An arginine on a helix of the target, an acetaldehyde dehydrogenase from Pseudomonadota, stood at the center of this binding site, ringed by polar and aromatic side chains of a nanobody. None of the nanobodies described here was made or assayed, and all structures and binding effects are predictions.

Target sequence: MPDRVVFTPSALALTRRLRETFGPLIFHLSGGCCEGSAPMCFRQSDFRVGAQDVRLGMIEGCPFYVGPAQFNYWACCQLTVDVTTDGGDSFSLEAAEGVRFIVRSRLFTDEEVAELEAAGPPPAGPIGPRPTAV

Starting nanobody: QVQLVESGGGLVQAGGSLRLSCAASGFTSSIGRIHWYRQAPGKEREWVAAITRRTGETHYADSVKGRFTISRDNAKNTVYLQMNSLKPEDTAVYYCNVWKLEDDGVLTDYWGQGTQVTVSA

Here is the predicted structure of the unmutated complex.
């Protein structure tokens, strides 16, 4: 089964450095999903996953989420996370290092689509079960 | 070319203080944070503290919070690590570090040569 999100070697290296400094991380792609889109990187402790957010994968033990509208639009695409230089302000953790995460996309092949359909939809919401009433 | 030179290490008794300096050259506007690491003999290199050049925002490892203070003097391109209430466990070679996204898309670490800190009981 193909991964829905993959990181380039530079994006993995940046993730490892940020995790070393800030502890467990989380990625969230909100707003425009496509070439040059910028996922946000936060400490897990500083970010609350929405109930409808879709988890595309785990990268170095860090979850990668997209909003539900973004998932519905881009479910047919593999996202590749890369790193670029950035001249703007951002609250994303990597921004103070002088860089930014970006995303590129490609369509899944017909074979990849068949594998993903057989595997079922990715999970939504925070990791962990909802407790039944007590 | 980014170059980093640490200084200010030495031998000090437990409870004492030292101030380390990291003199930097070859910085571009794209280098945002400066980090301190340390490595004790036989142990892995350990992150200690960081400061953001532009904003002065600071971050510390739990093991040094309240005892160490990172600061900067941007006019001198120098970062300082004030180490108070030193313990024998703080004995290590201290390194400053930055990293930069190179033109070929590779993230490259730049390290200084290190400065030895020895804390005697």
């Amino acid at each position: 089964m193909p991964d829905r999100v993959v990181f380039t070697p530079s994006a993995l290296a940046l993730t490892r450095r940020l995790r070393e400094t800030f502890g467990p991380l989380i990625f969230h792609l909100s707003g425009g999903c496509c070439e040059g889109s910028a996922p946000m990187c936060f400490r897990q402790s500083d970010f609350r996953v929405g109930a409808q957010d879709v988890r595309l994968g785990m990268i170095e033990g860090c979850p990668f989420y997209v909003g539900p509208a973004q998932f519905n639009y881009w479910a047919c695409c593999q996202l590749t996370v890369d790193v670029t230089t950035d001249g703007g302000d951002s609250f994303s953790l990597e921004a103070a290092e002088g860089v930014r995460f970006i995303v590129r996309s490609r369509l899944f092949t017909d074979e990849e689509v068949a594998e993903l359909e057989a595997a079922g939809p990715p999970p939504a919401g925070p990791i962990g079960p909802r407790p039944t009433a007590v | 070319q980014v170059q980093l030179v640490e200084s200010g290490g030495g031998l000090v008794q437990a409870g004492g203080s030292l101030r380390l300096s990291c003199a930097a050259s070859g910085f571009t506007s794209s280098i945002g944070r400066i980090h301190w690491y340390r490595q004790a003999p036989g142990k892995e290199r350990e992150w200690v503290a960081a400061i953001t050049r532009r904003t002065g925002e600071t971050h510390y490892a739990d093991s040094v919070k309240g005892r160490f203070t990172i600061s900067r003097d941007n006019a001198k391109n120098t970062v300082y690590l004030q180490m108070n209430s030193l313990k024998p466990e703080d004995t290590a070679v201290y390194y400053c570090n930055v990293w930069k996204l190179e033109d070929d898309g590779v993230l490259t670490d730049y390290w200084g040569q290190g400065t030895q800190v020895t804390v005697s009981a």

Numbering runs sequentially along each chain, without an antibody scheme. The central arginine, target R17, formed a salt bridge with binder D109, hydrogen-bonded to Y37 and N97, and lay against W99. Each mutant was built on and compared with the best design so far, called the reference. Replacements are always in the binder, and the partners they touch belong to the target.

The first mutant carried R33K in CDR1. The original arginine rested on F22, A96 and E97, made a salt bridge with E97, and hydrogen-bonded to the backbones of L93 and A96. A large loss was predicted. No reliable binding pose emerged, suggesting that positive charge alone could not stand in for arginine's shape and hydrogen bonds.

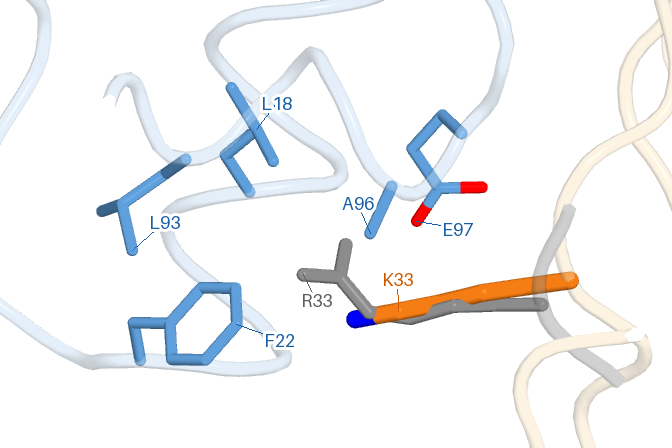
R33K near target F22, L93, A96 and E97, with the old side chain gray, the new one orange and target residues blue. Only one of the repeated predictions is pictured each time, with dashes for its possible hydrogen bonds; a bond that most other predictions lack is treated as absent in the text.

The next mutant combined S30Y, H59N, L101G and L107D. S30 grazed E97 and G98, and H59 lay on F22. In CDR3, L101 covered V83, T84, T85 and V99, while L107 met S10 and L14. The calculation strongly disfavored the set and gave no dependable complex. Stripping away the leucines' nonpolar surface was a plausible cause, though not an isolated one.

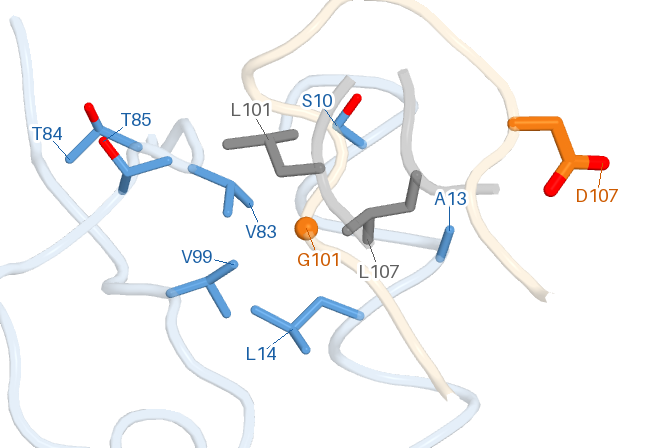
L101G and L107D with target S10, L14, V83, T84, T85 and V99.

H59N was then made alone, changing the CDR2 histidine that touched F22. Predicted affinity was about the same, and the reference stayed. The asparagine settled against T21, while binder R33 lost its hydrogen bond to L93. This replacement by itself therefore did not account for the preceding loss.

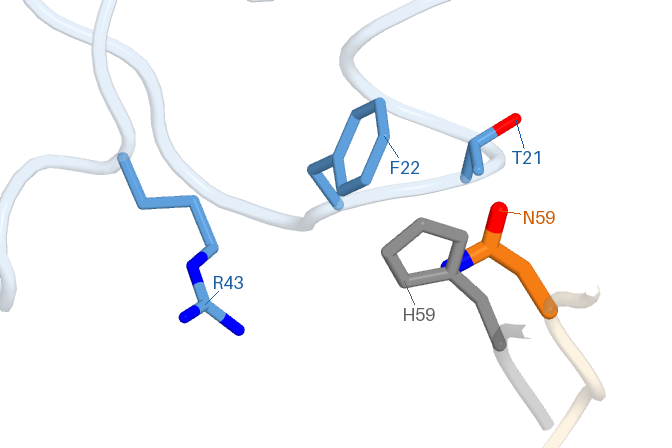
H59N beside target T21, F22 and R43.

T52L enlarged a CDR2 residue that only brushed A96. This mutant was predicted to bind much more weakly. It could not be placed with confidence, perhaps because leucine was too long for the available space.

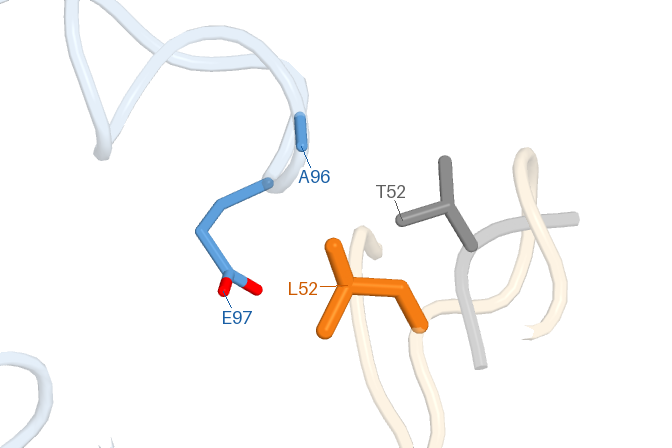
T52L next to target A96 and E97.

Also in CDR2, R54F put an aromatic ring in place of an arginine in marginal contact with D89. It was expected to reduce affinity. The pose was uncertain, but a positive charge near that aspartate may have been useful.

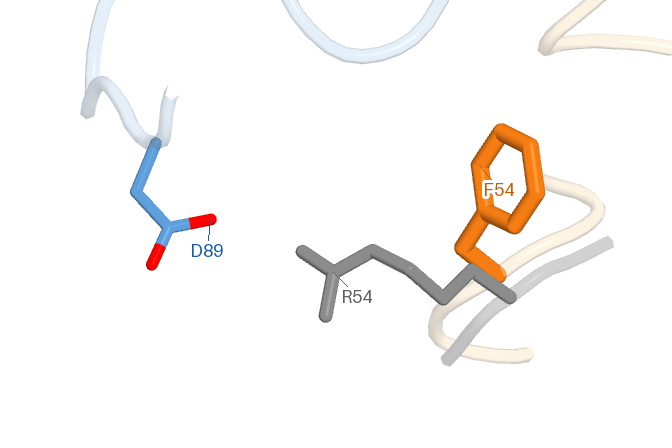
R54F and target D89.

R33M exchanged the arginine that engaged F22, L93, A96 and E97 for an uncharged, flexible side chain. The calculation favored it, and it became the reference. Methionine packed against A96 and E97, and binder H35 gained contact with R17. Burying a charge means stripping it of water, a cost that arginine's salt bridge and hydrogen bonds may not have fully repaid.

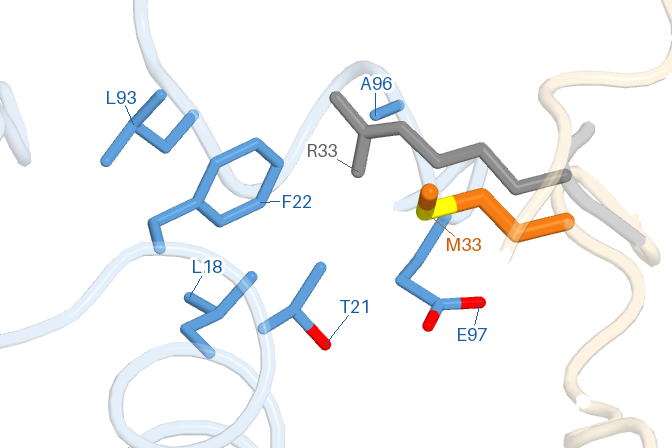
R33M among target F22, L93, A96 and E97.

M33N next put a short amide where methionine had lain on A96 and E97. The result was far inferior by the score, with no trustworthy pose. Being neutral was evidently insufficient, and methionine's length and nonpolar character probably mattered too.

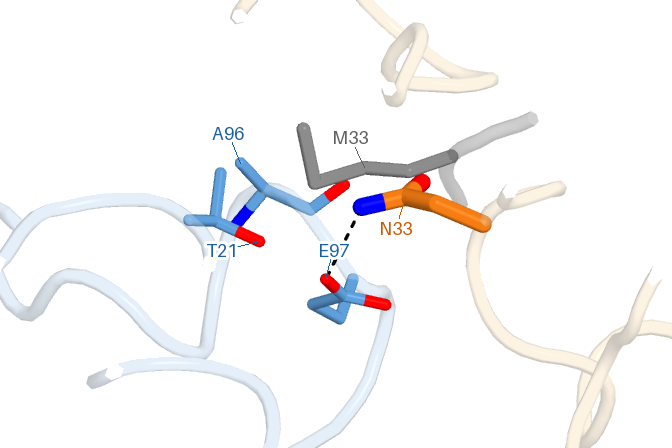
M33N near target T21, A96 and E97.

G32S, M33W, G105M and L107I came together. G32 skimmed A96, E97 and G98, M33 sat on A96 and E97, G105 lightly touched S10, and L107 leaned on S10 and L14. The combination brought a large predicted loss and no well-defined complex. Added bulk may have crowded the interface, but the blame could not be assigned to one replacement.

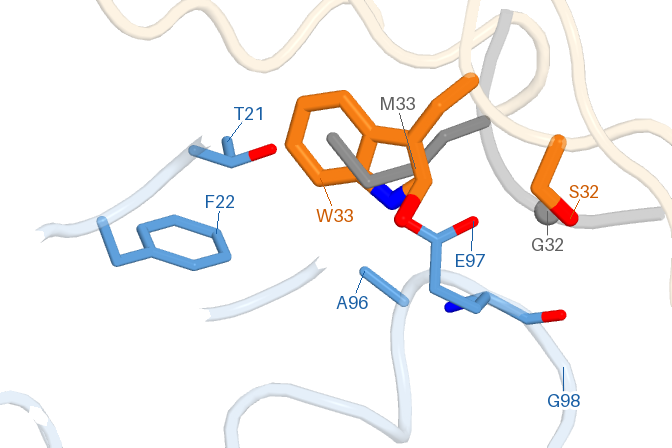
M33W and G32S with target F22, A96, E97 and G98.

Another mutant joined S30N and I31T in CDR1 with T52V and H59W in CDR2. S30 had been at the fringe of E97 and G98, I31 had no steady partner, T52 just reached A96, and H59 rested on T21 and F22. It was predicted to bind more tightly, and all four replacements passed into the reference. W59 lay against F22 and R43, V52 packed against A96, T31 grazed G98, and N30 made no lasting contact. Binder M33 also gained packing with F22, as did Y37 with E20. A broad indole suits both aromatic and arginine neighbors, and valine is a nonpolar match for threonine's shape, so either may have contributed.

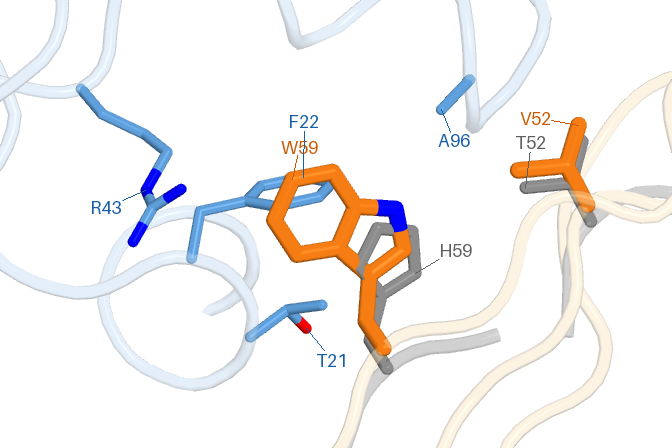
H59W and T52V against target T21, F22, R43 and A96.

G32A, H35N, R54Q and L107M followed. G32 bordered A96, E97 and G98, H35 hydrogen-bonded to R17 and E97, R54 now had a salt bridge with D89, and L107 contacted S10 and L14. This set was expected to reduce affinity sharply. No convincing pose was found. Disrupting the polar links of H35 and R54 was one possible explanation among several.

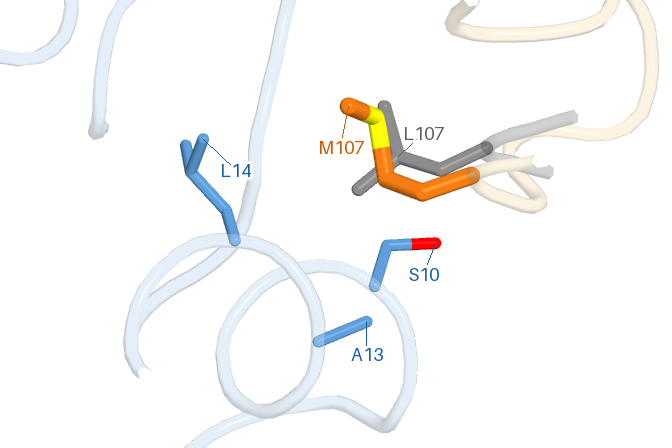
L107M beside target S10, A13 and L14.

The next set was G32S, A50M, L107R and D109E. G32 and L107 had the same neighbors as before, A50 in CDR2 had no stable contact, and D109 paired with R17. The mutant was heavily disfavored by the calculation, and its placement was unresolved. An arginine may have been ill suited to nonpolar L14, or the longer acid may have misaligned the salt bridge, but these effects were not separated.

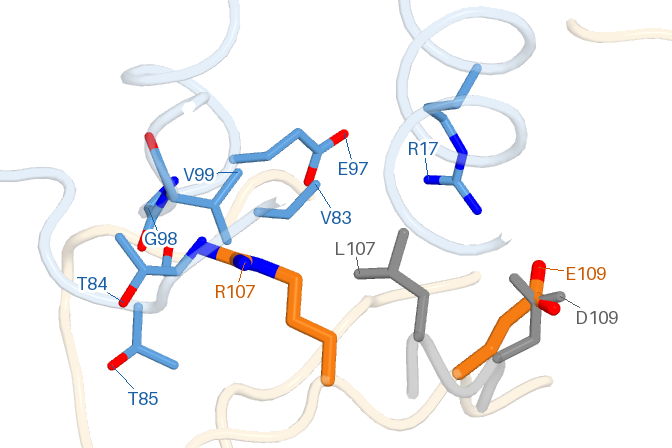
L107R and D109E, shown with target R17, V83, E97 and V99.

G32L alone gave a bulky side chain to the CDR1 glycine that skirted A96, E97 and G98. Much weaker binding was predicted. Leucine still made only glancing contact with A96 and E97, so the contacts did not explain the loss.

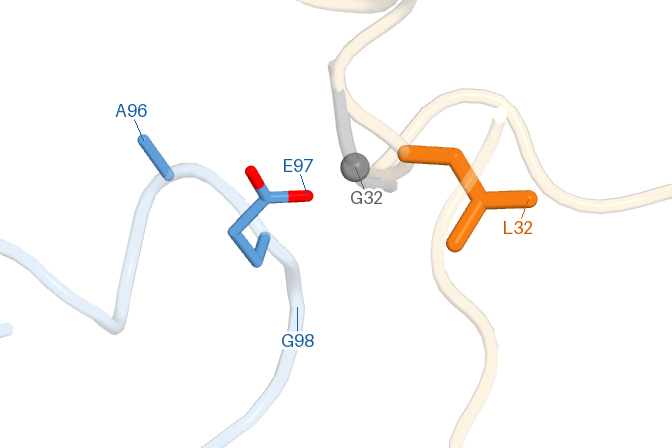
G32L near target A96, E97 and G98.

G32N offered those same target residues a polar side chain in place of glycine. It was inferior by the score, although the asparagine hydrogen-bonded to the backbone of A96. Taken with the leucine result, this suggested that the loop needed glycine's small size or backbone freedom.

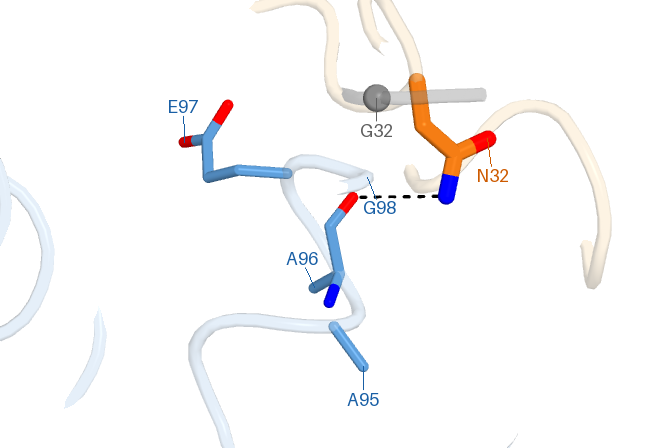
G32N alongside target A95, A96, E97 and G98.

L101F placed a ring where leucine covered the strand residues V83, T84, T85 and V99. The calculation showed no clear preference, and leucine was kept. Phenylalanine held on to V83 and V99 but traded the threonines for S10 and L14. Elsewhere, binder W99 swapped contact with A13 for E97, N97 lost its hydrogen bond to R17, and L107 ceased packing against S10. The gains and losses apparently canceled.

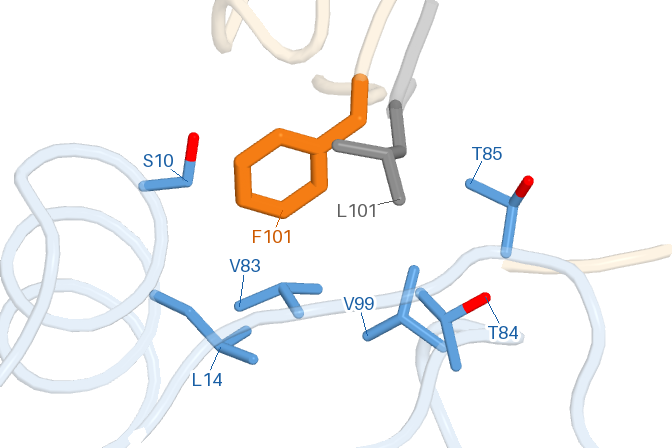
L101F among target S10, L14, V83, T84, T85 and V99.

W99L shrank the CDR3 tryptophan that spanned A13, L14 and R17. The replacement was expected to enhance affinity and was carried into the reference. Leucine retained only the packing with R17, so the contacts offered no direct explanation. A smaller residue may have let CDR3 sit more comfortably on the helix.

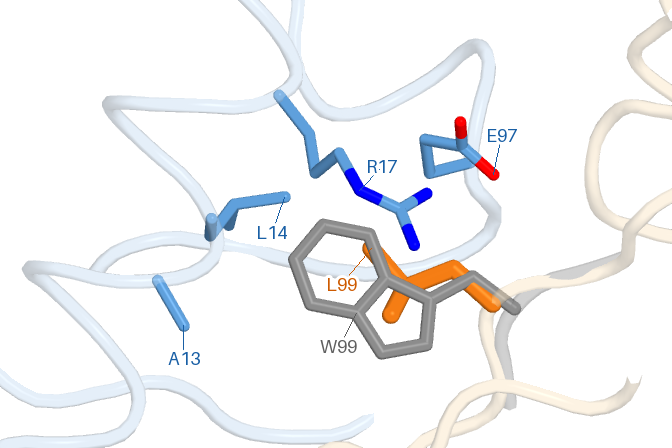
W99L with target A13, L14, R17 and E97.

M33R restored the starting residue where methionine now touched F22, A96 and E97 and made a backbone hydrogen bond to E97. The predicted loss was large. Arginine recovered its original contacts, salt bridge included, while binder W59 lost its packing with R43. This again fitted a cost for burying charge, possibly compounded by disturbing the tryptophan.

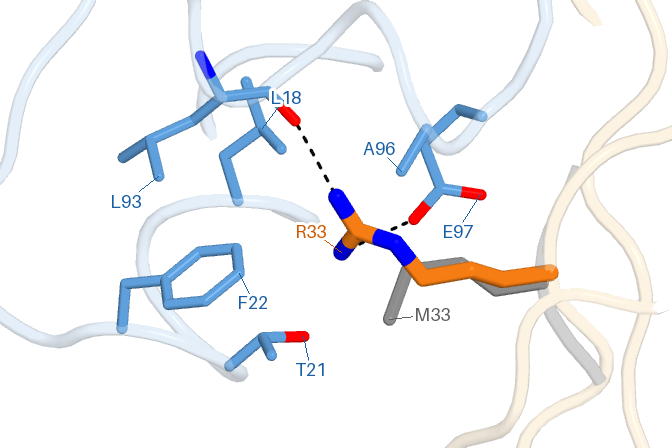
M33R amid target F22, L93, A96 and E97.

M33G, N97D, L107I and D109Y were made together. M33 lay on F22, A96 and E97, L107 lay on S10, A13 and L14, and N97 and D109 held R17 by a hydrogen bond and a salt bridge, respectively. The mutant was predicted to bind far more weakly and had no credible pose. Removing methionine's packing while rearranging the partners of R17 was a likely cause, with the individual shares unknown.

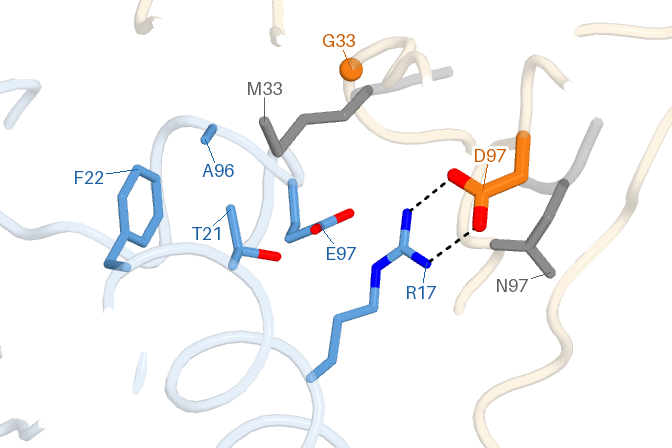
M33G and N97D with target R17, F22, A96 and E97.

The best design overall was the reference produced by W99L, which carried S30N, I31T, R33M, T52V, H59W and W99L. It was predicted to bind far more tightly than the starting nanobody, and its interface was modelled with confidence.

Final nanobody: QVQLVESGGGLVQAGGSLRLSCAASGFTSNTGMIHWYRQAPGKEREWVAAIVRRTGETWYADSVKGRFTISRDNAKNTVYLQMNSLKPEDTAVYYCNVLKLEDDGVLTDYWGQGTQVTVSA

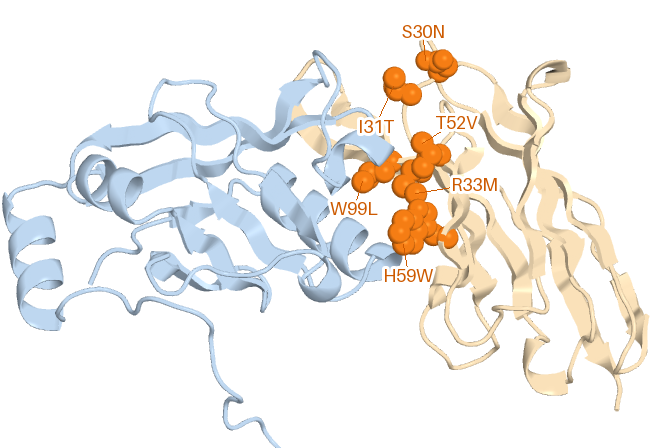
The whole final complex, with the target pale blue, the binder pale orange and the side chains that differ from the start as orange spheres.

Against this target, the predictions favored a polar center flanked by well-fitted nonpolar side chains. In the best design, binder N97 and D109 held target R17, H35 hydrogen-bonded to E97, and framework Y37 and W47 met the helix at E20 and T21, though none of these was varied alone. The clearest preferences were for methionine at binder position 33, against F22, A96 and E97, for leucine over tryptophan at 99, against R17, and for glycine at 32. Valine at 52 and tryptophan at 59 were favored as part of a group. Position 101 accepted leucine or phenylalanine over the target's strands, and every mutant that changed L107 was disfavored, always in company with other replacements.

The predictions argued against charged or short polar residues at 33, leucine or asparagine at 32, leucine at 52 and phenylalanine in place of R54. An extra hydrogen bond or salt bridge did not by itself bring a predicted gain.